Interviewer: What is the target, and where does the binder sit?

Designer: It is a HAAS signaling domain-containing protein from Streptomyces. The binder, a nanobody, sits against a mostly helical patch. Every structure and binding effect here is a prediction from computer-built interfaces, not a measurement.

Interviewer: The target sequence is: MGIESDQLVFDYLSRVGDLAQRRQLSSKARMGLVASLRDEIARQRKDGGADSPAAVRRILARLGPPDAVVSAVEDGGPALPGQRAVEEPGPWEAESRGGV

The starting nanobody, numbered sequentially rather than by an antibody scheme, is: QVQLQESGGGLVQTGGSLRLSCKASGRTSSIKIMAWSRQAPGKQREFVASILVPIGYPYYSGSVKGRFTVSRDNAKETVYLQMNDLKPEDSAVYYCAALRGGTVDVRESEVDYWGRGTQVTVSS

What touches what?

Designer: In the binder's CDR2, Leu52 rests on target Ala72, Ile55 on target Leu37 and Leu63, and Tyr57 on target Gly32, Leu33, Ser36 and Val73. In CDR3, Thr103 and Val104 meet target Ala72. Framework Arg72 forms a salt bridge with target Glu40.

Interviewer: The first round makes the binder mutations R100L and G102L. What happens?

Designer: Predicted affinity falls sharply. In CDR3, Arg100 has no stable contact and Gly102 only grazes target Ala72. The variant cannot be placed reliably, perhaps because the loop needs glycine's flexibility. The starting nanobody remains the working design.

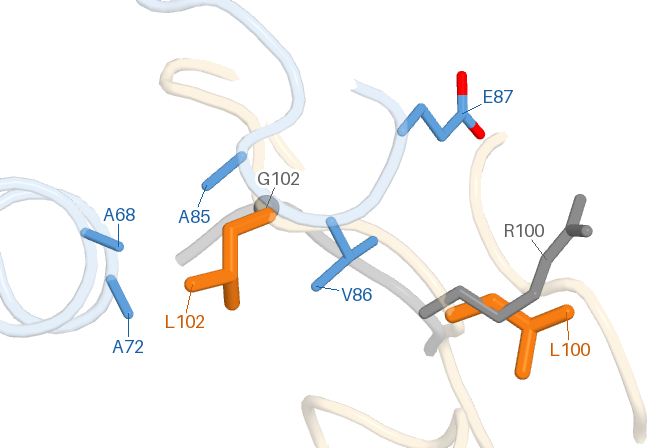
R100L and G102L overlaid on the earlier pose near target Ala72 and Val86, with old side chains gray, new ones orange and target residues blue. The close-ups each come from a single predicted structure, whose polar contacts are dashed; only those that persist from model to model count as bonds in the text.

Interviewer: What about L99N and D105N, also in CDR3?

Designer: This variant is predicted to bind more tightly and becomes the working design. Position 99 has no lasting contact either way, while 105 loses a faint one with target Asp75 as the pose shifts. Removing a negative charge near another may ease repulsion, though neither mutation is tested alone.

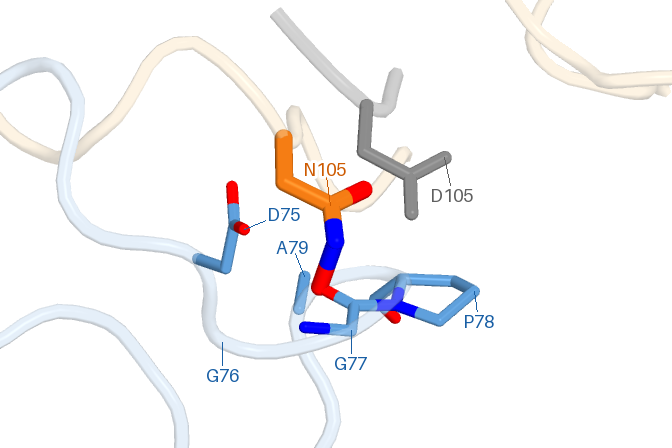
D105N beside target residues Asp75 through Ala79.

Interviewer: And P54S with I55W in CDR2?

Designer: The modelled interaction gets much weaker. Pro54 originally lies against target Pro91, and Ile55 against target Leu37 and Leu63; afterwards, no dependable pose emerges. Tryptophan may be too bulky there, or serine may loosen the loop.

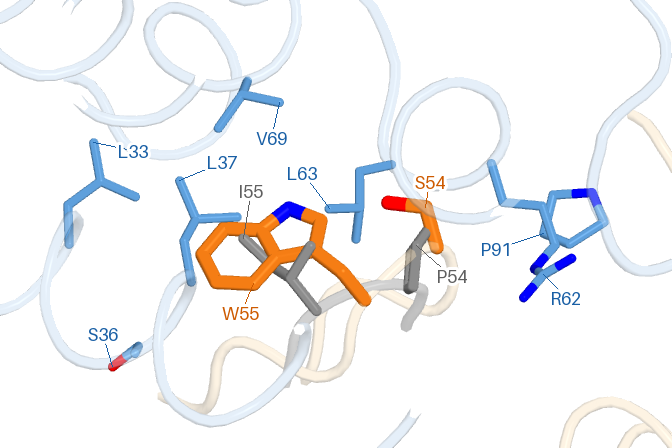
P54S and I55W with target Leu37, Leu63 and Pro91.

Interviewer: How do P54L and S109E fare?

Designer: Predicted affinity rises, and both are kept. Leu54 retains target Pro91 and also reaches target Leu63, plausibly burying more nonpolar surface. Position 109, in CDR3, stays uninvolved. In the shifted pose, binder Lys32 gains a salt bridge to target Glu88, and binder Ile55 adds target Ser36 and Glu40, so the benefit may be distributed.

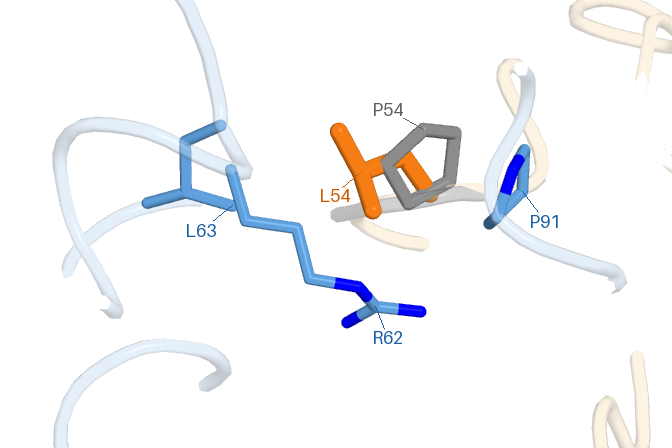
P54L near target Arg62, Leu63 and Pro91.

Interviewer: What do R27Y and S29Y do in CDR1?

Designer: Expected affinity is about unchanged, so the working design stands. Tyr27 finds target Arg97, where arginine has no regular partner. Tyr29 leans on target Pro89 but gives up Ser29's backbone hydrogen bonds to target Gly90 and Trp92. The gains and losses may cancel.

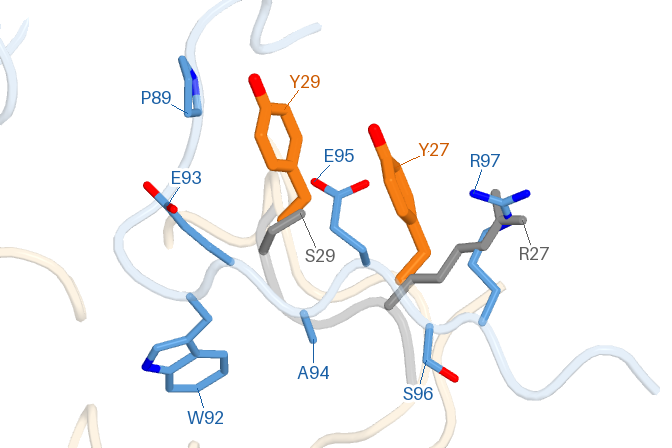
R27Y and S29Y with target Pro89, Trp92 and Arg97.

Interviewer: Staying in CDR1, what of G26D and K32L?

Designer: That pair is expected to reduce affinity greatly. Position 26 makes no stable contact in either form. Leu32 only brushes target Ala72 and cannot replace lysine's salt bridge to target Glu88, which may matter. The pose also shifts, shedding contacts with Gly90 and Trp92 in the target's tail.

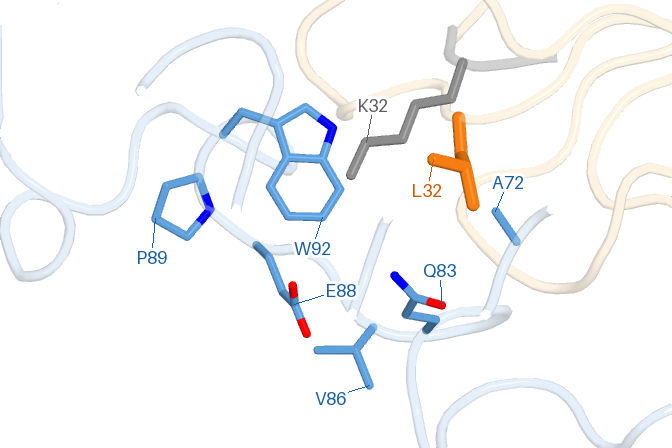
K32L among target Ala72, Glu88 and Trp92.

Interviewer: The next round pairs S30N with L54R. How does it go?

Designer: The modelled interaction gets stronger, and this becomes the working design. The contacts don't explain why. In CDR1, Asn30 loses serine's faint touches on target Glu88 and Gly90. Arg54 trades leucine's packing for glancing contact with target Glu40, Arg62 and Leu63. The pose shifts and sheds the same tail contacts as in the previous round, so those appear dispensable.

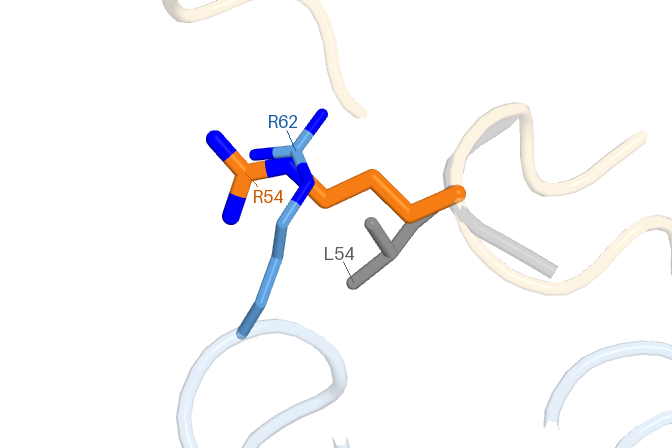
L54R beside target Arg62, with the old binder overlaid on the new pose.

Interviewer: What about Y57H and D112Q?

Designer: Predicted affinity holds roughly level, and neither is adopted. In a shifted pose, His57 still covers target Gly32, Leu33 and Ser36, losing Val73 but adding a hydrogen bond to Ser36. A smaller polar ring seems a fair substitute. Position 112, in CDR3, has no consistent partner before or after.

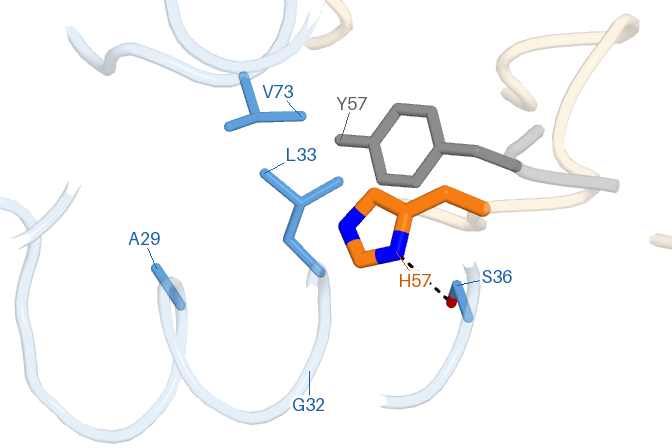
Y57H with target Gly32, Leu33, Ser36 and Val73.

Interviewer: And Y57F with T103P?

Designer: The variant is predicted to bind far more weakly, and its placement is uncertain. Phenylalanine removes the hydroxyl from the ring lying on the target helix, while proline constrains the backbone where Thr103 meets target Ala72. Either could be responsible.

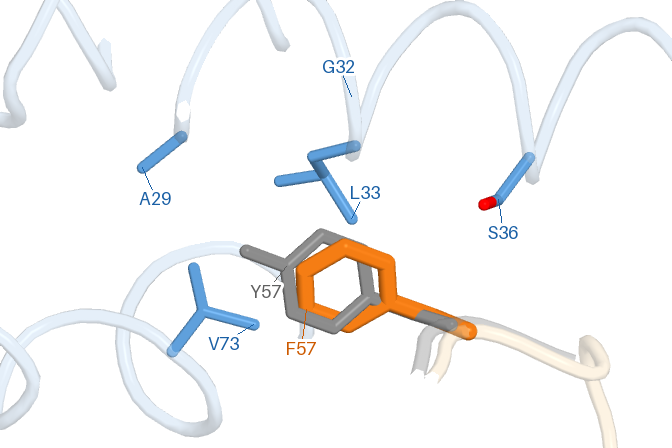
Y57F overlaid on the earlier pose by target Leu33, Ser36 and Val73.

Interviewer: What comes of Y57Q and N105Y?

Designer: A steep fall in predicted affinity, with no trustworthy pose. Glutamine is polar but lacks the flat ring that covers target Gly32 and Leu33, a plausible loss. However, binder Asn105, which now skims target Asp75, also becomes much bulkier.

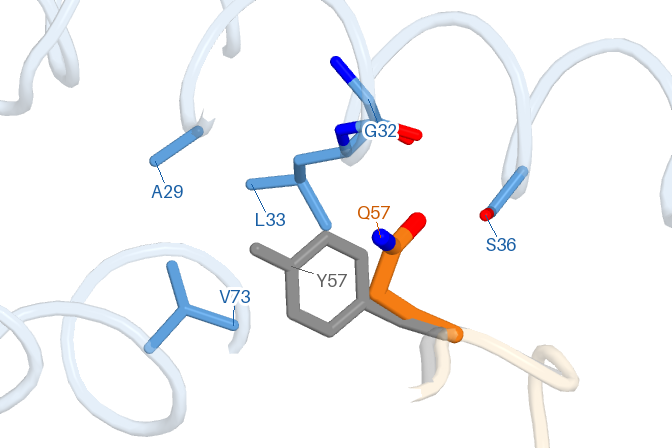
Y57Q superimposed on the earlier pose near target Gly32, Leu33 and Ser36.

Interviewer: How about Y57N and its neighbour P58F?

Designer: Together they are expected to reduce affinity substantially. No convincing pose forms, so the new contacts are unknown. Asparagine is probably too short to span tyrosine's patch, and replacing Pro58, which lightly touches target Ser36, may reshape CDR2.

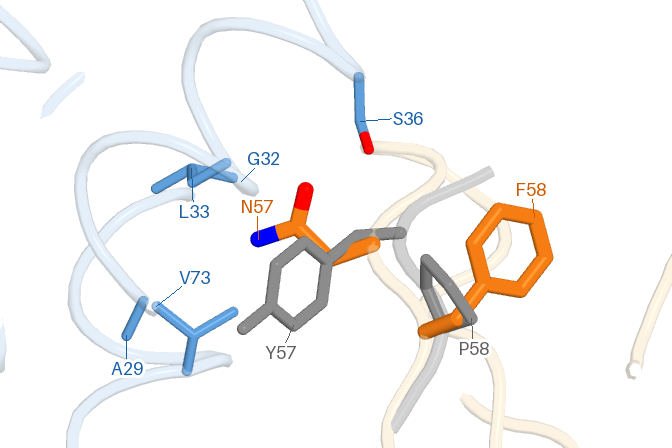
Y57N and P58F on the earlier pose, with target Leu33, Ser36 and Val73.

Interviewer: In CDR3, what follows from G102P and D112T?

Designer: The modelled interaction becomes far weaker, and the binder sits in a different pose. Pro102 loses glycine's slight contact with target Ala72, while Thr112 gains only a marginal one with target Pro81. Both replacements of Gly102 accompany large predicted losses, hinting that the loop needs a small, flexible residue, though neither is isolated.

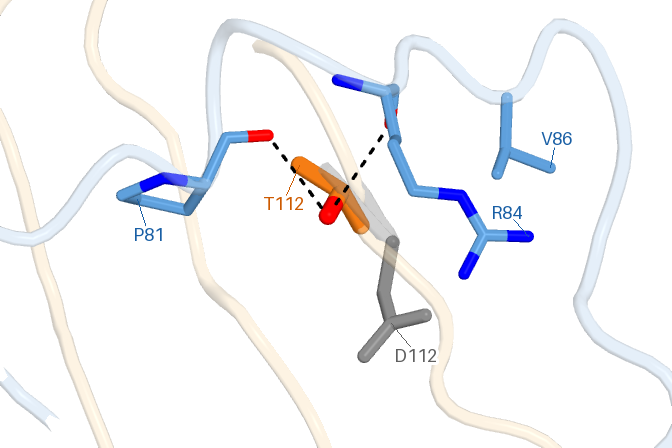
D112T near target Pro81, Arg84 and Val86, with the old binder overlaid on the new pose.

Interviewer: What about I55A and G56N in CDR2?

Designer: Predicted affinity falls a long way. In the working design, Ile55 nestles against target Ser36, Leu37 and Val69; in the shifted pose, alanine reaches only Leu37. Asn56 grazes target Ser36, as glycine does, and also Glu40. Lost hydrophobic packing is a likely cause, although losing glycine could also strain the loop.

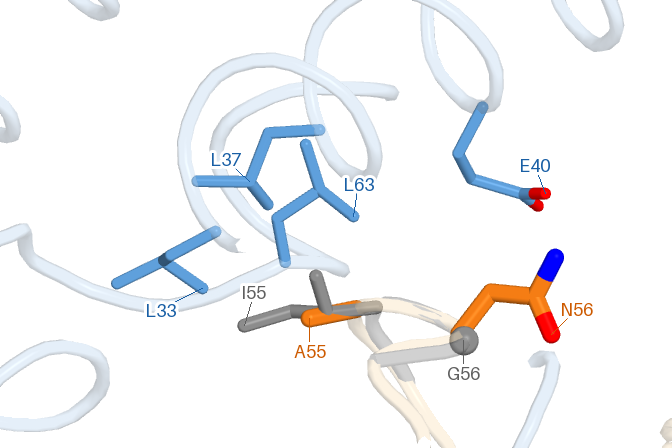
I55A and G56N by target Leu37 and Glu40, with the old binder superimposed on the new pose.

Interviewer: And a round with R54Y and E108V?

Designer: This design is predicted to bind much more weakly. Tyr54 replaces arginine's light touches with packing against target Leu63 and Pro91, and the shifted binder brings Ala24, Thr28 and Ile31 onto target Trp92. Position 108, in CDR3, stays unengaged. These contacts don't account for the loss, but they show that added packing need not help.

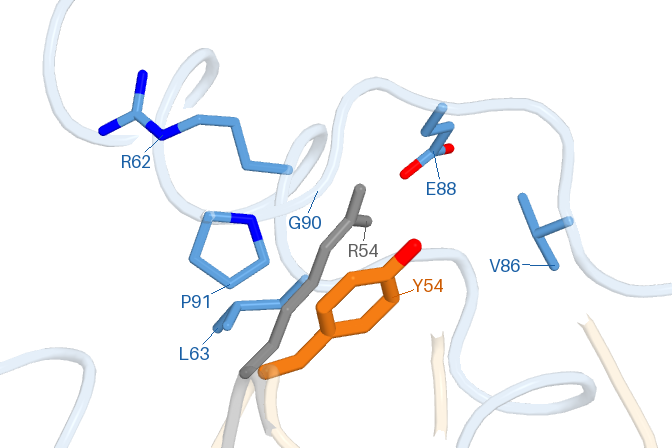
R54Y near target Arg62, Leu63 and Pro91, with the old binder placed on the new pose.

Interviewer: How do L52F and E109D compare?

Designer: They make the modelled interaction considerably weaker. Phe52 keeps leucine's contact with target Ala72 and adds Val69, while position 109 still lacks a partner. As the pose shifts, binder Arg54 settles on target Leu63, but binder Tyr57 leaves target Ser36. The larger side chain may be nudging CDR2 out of place.

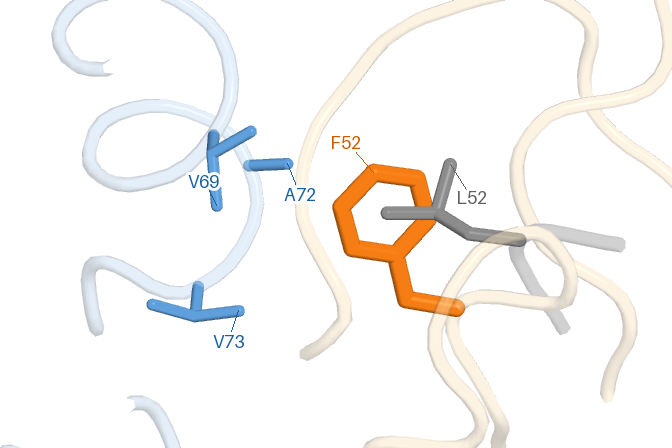
L52F with target Val69, Ala72 and Val73.

Interviewer: What happens with I55D and N105I?

Designer: Expected affinity drops heavily, and no reliable pose is found. Aspartate would put a charge where isoleucine meets target Leu37 and Val69, which is probably costly. Replacing polar Asn105 near target Asp75 may contribute too.

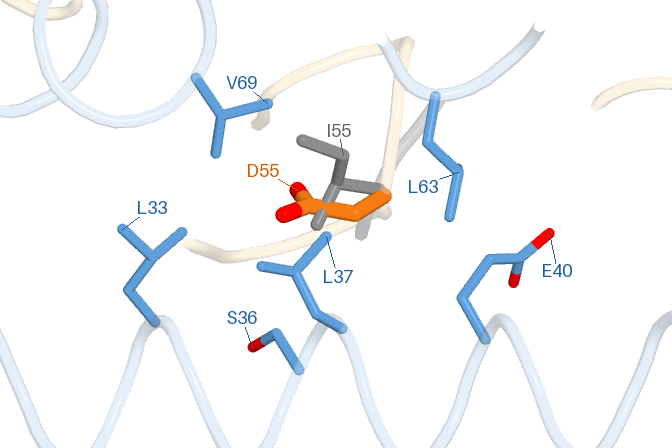
I55D overlaid on the earlier pose among target Leu37, Glu40 and Val69.

Interviewer: What if Y57F is paired with V104A?

Designer: Binding is predicted to be far weaker, with the pose unresolved. Binder Val104 makes a backbone hydrogen bond to target Ala72 and presses against target Val73. Alanine could keep that bond but offers less surface. Phe57 has now fared badly with different partners, suggesting that tyrosine's hydroxyl matters, without proving it.

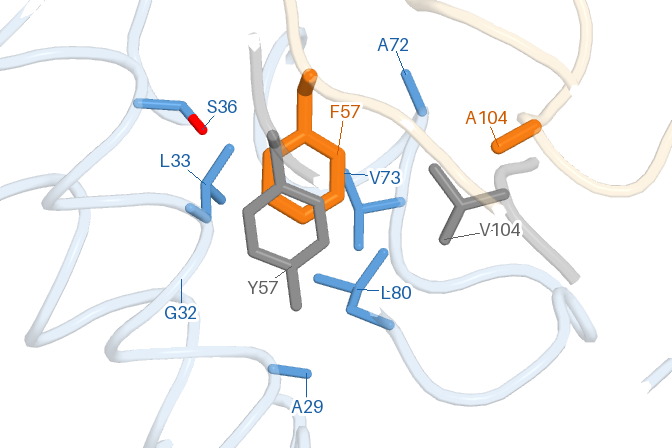
Y57F and V104A with target Leu33, Ser36, Ala72 and Val73.

Interviewer: And L52V with V104M?

Designer: These mutations are expected to reduce affinity severely, and the variant has no credible placement. Valine may fall short of target Ala72, which Leu52 reaches, while methionine may be too long for Val104's spot against target Val73.

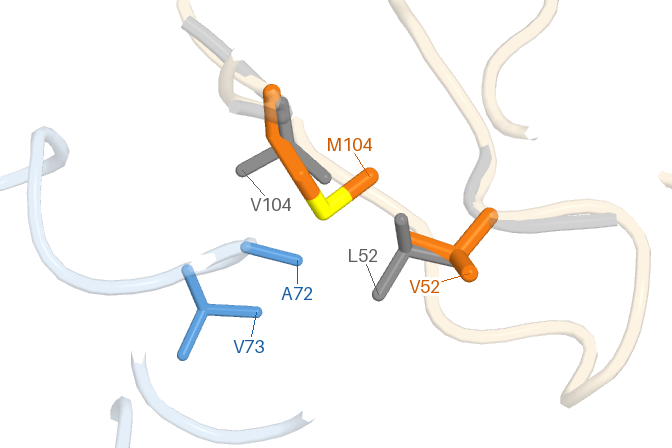
L52V and V104M on the earlier pose beside target Ala72 and Val73.

Interviewer: Which design comes out best overall?

Designer: The one carrying S30N, P54R, L99N, D105N and S109E relative to the start. It is predicted to bind far more tightly than the original, with moderate confidence in its interface. Its sequence is: QVQLQESGGGLVQTGGSLRLSCKASGRTSNIKIMAWSRQAPGKQREFVASILVRIGYPYYSGSVKGRFTVSRDNAKETVYLQMNDLKPEDSAVYYCAANRGGTVNVREEEVDYWGRGTQVTVSS

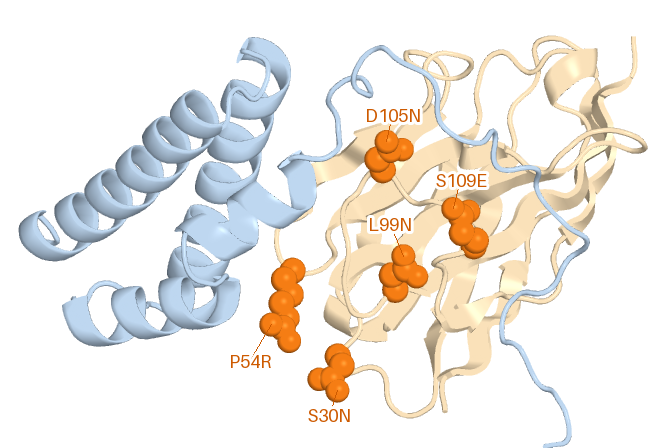
The whole final complex, with the target pale blue, the binder pale orange and side chains that differ from the start as orange spheres.

Interviewer: So what does this target want from a binder?

Designer: The predictions favor a close fit to its helices, though paired mutations make each preference an inference. In CDR2, that means leucine at 52 against target Ala72, and a medium-sized hydrophobic residue like isoleucine at 55 against target Leu37 and Val69. Position 57 suits a ring with a polar group, tyrosine or histidine, over target Gly32, Leu33 and Ser36.

In CDR3, they favor keeping Gly102, Thr103 and Val104 by target Ala72 and Val73, with neutral asparagine at 105. Binder Lys32 also rests on target Ala72, while binder Arg72 and Arg107 form salt bridges with target Glu40 and Asp75, respectively. Arginine at 54 accompanies the best prediction despite little contact.

They disfavor resizing binder residues 52, 55 or 104, putting a negative charge at 55, removing the ring at 57, or placing proline at 102 or 103. Extra contact with the target's tail is no dependable route to higher predicted affinity.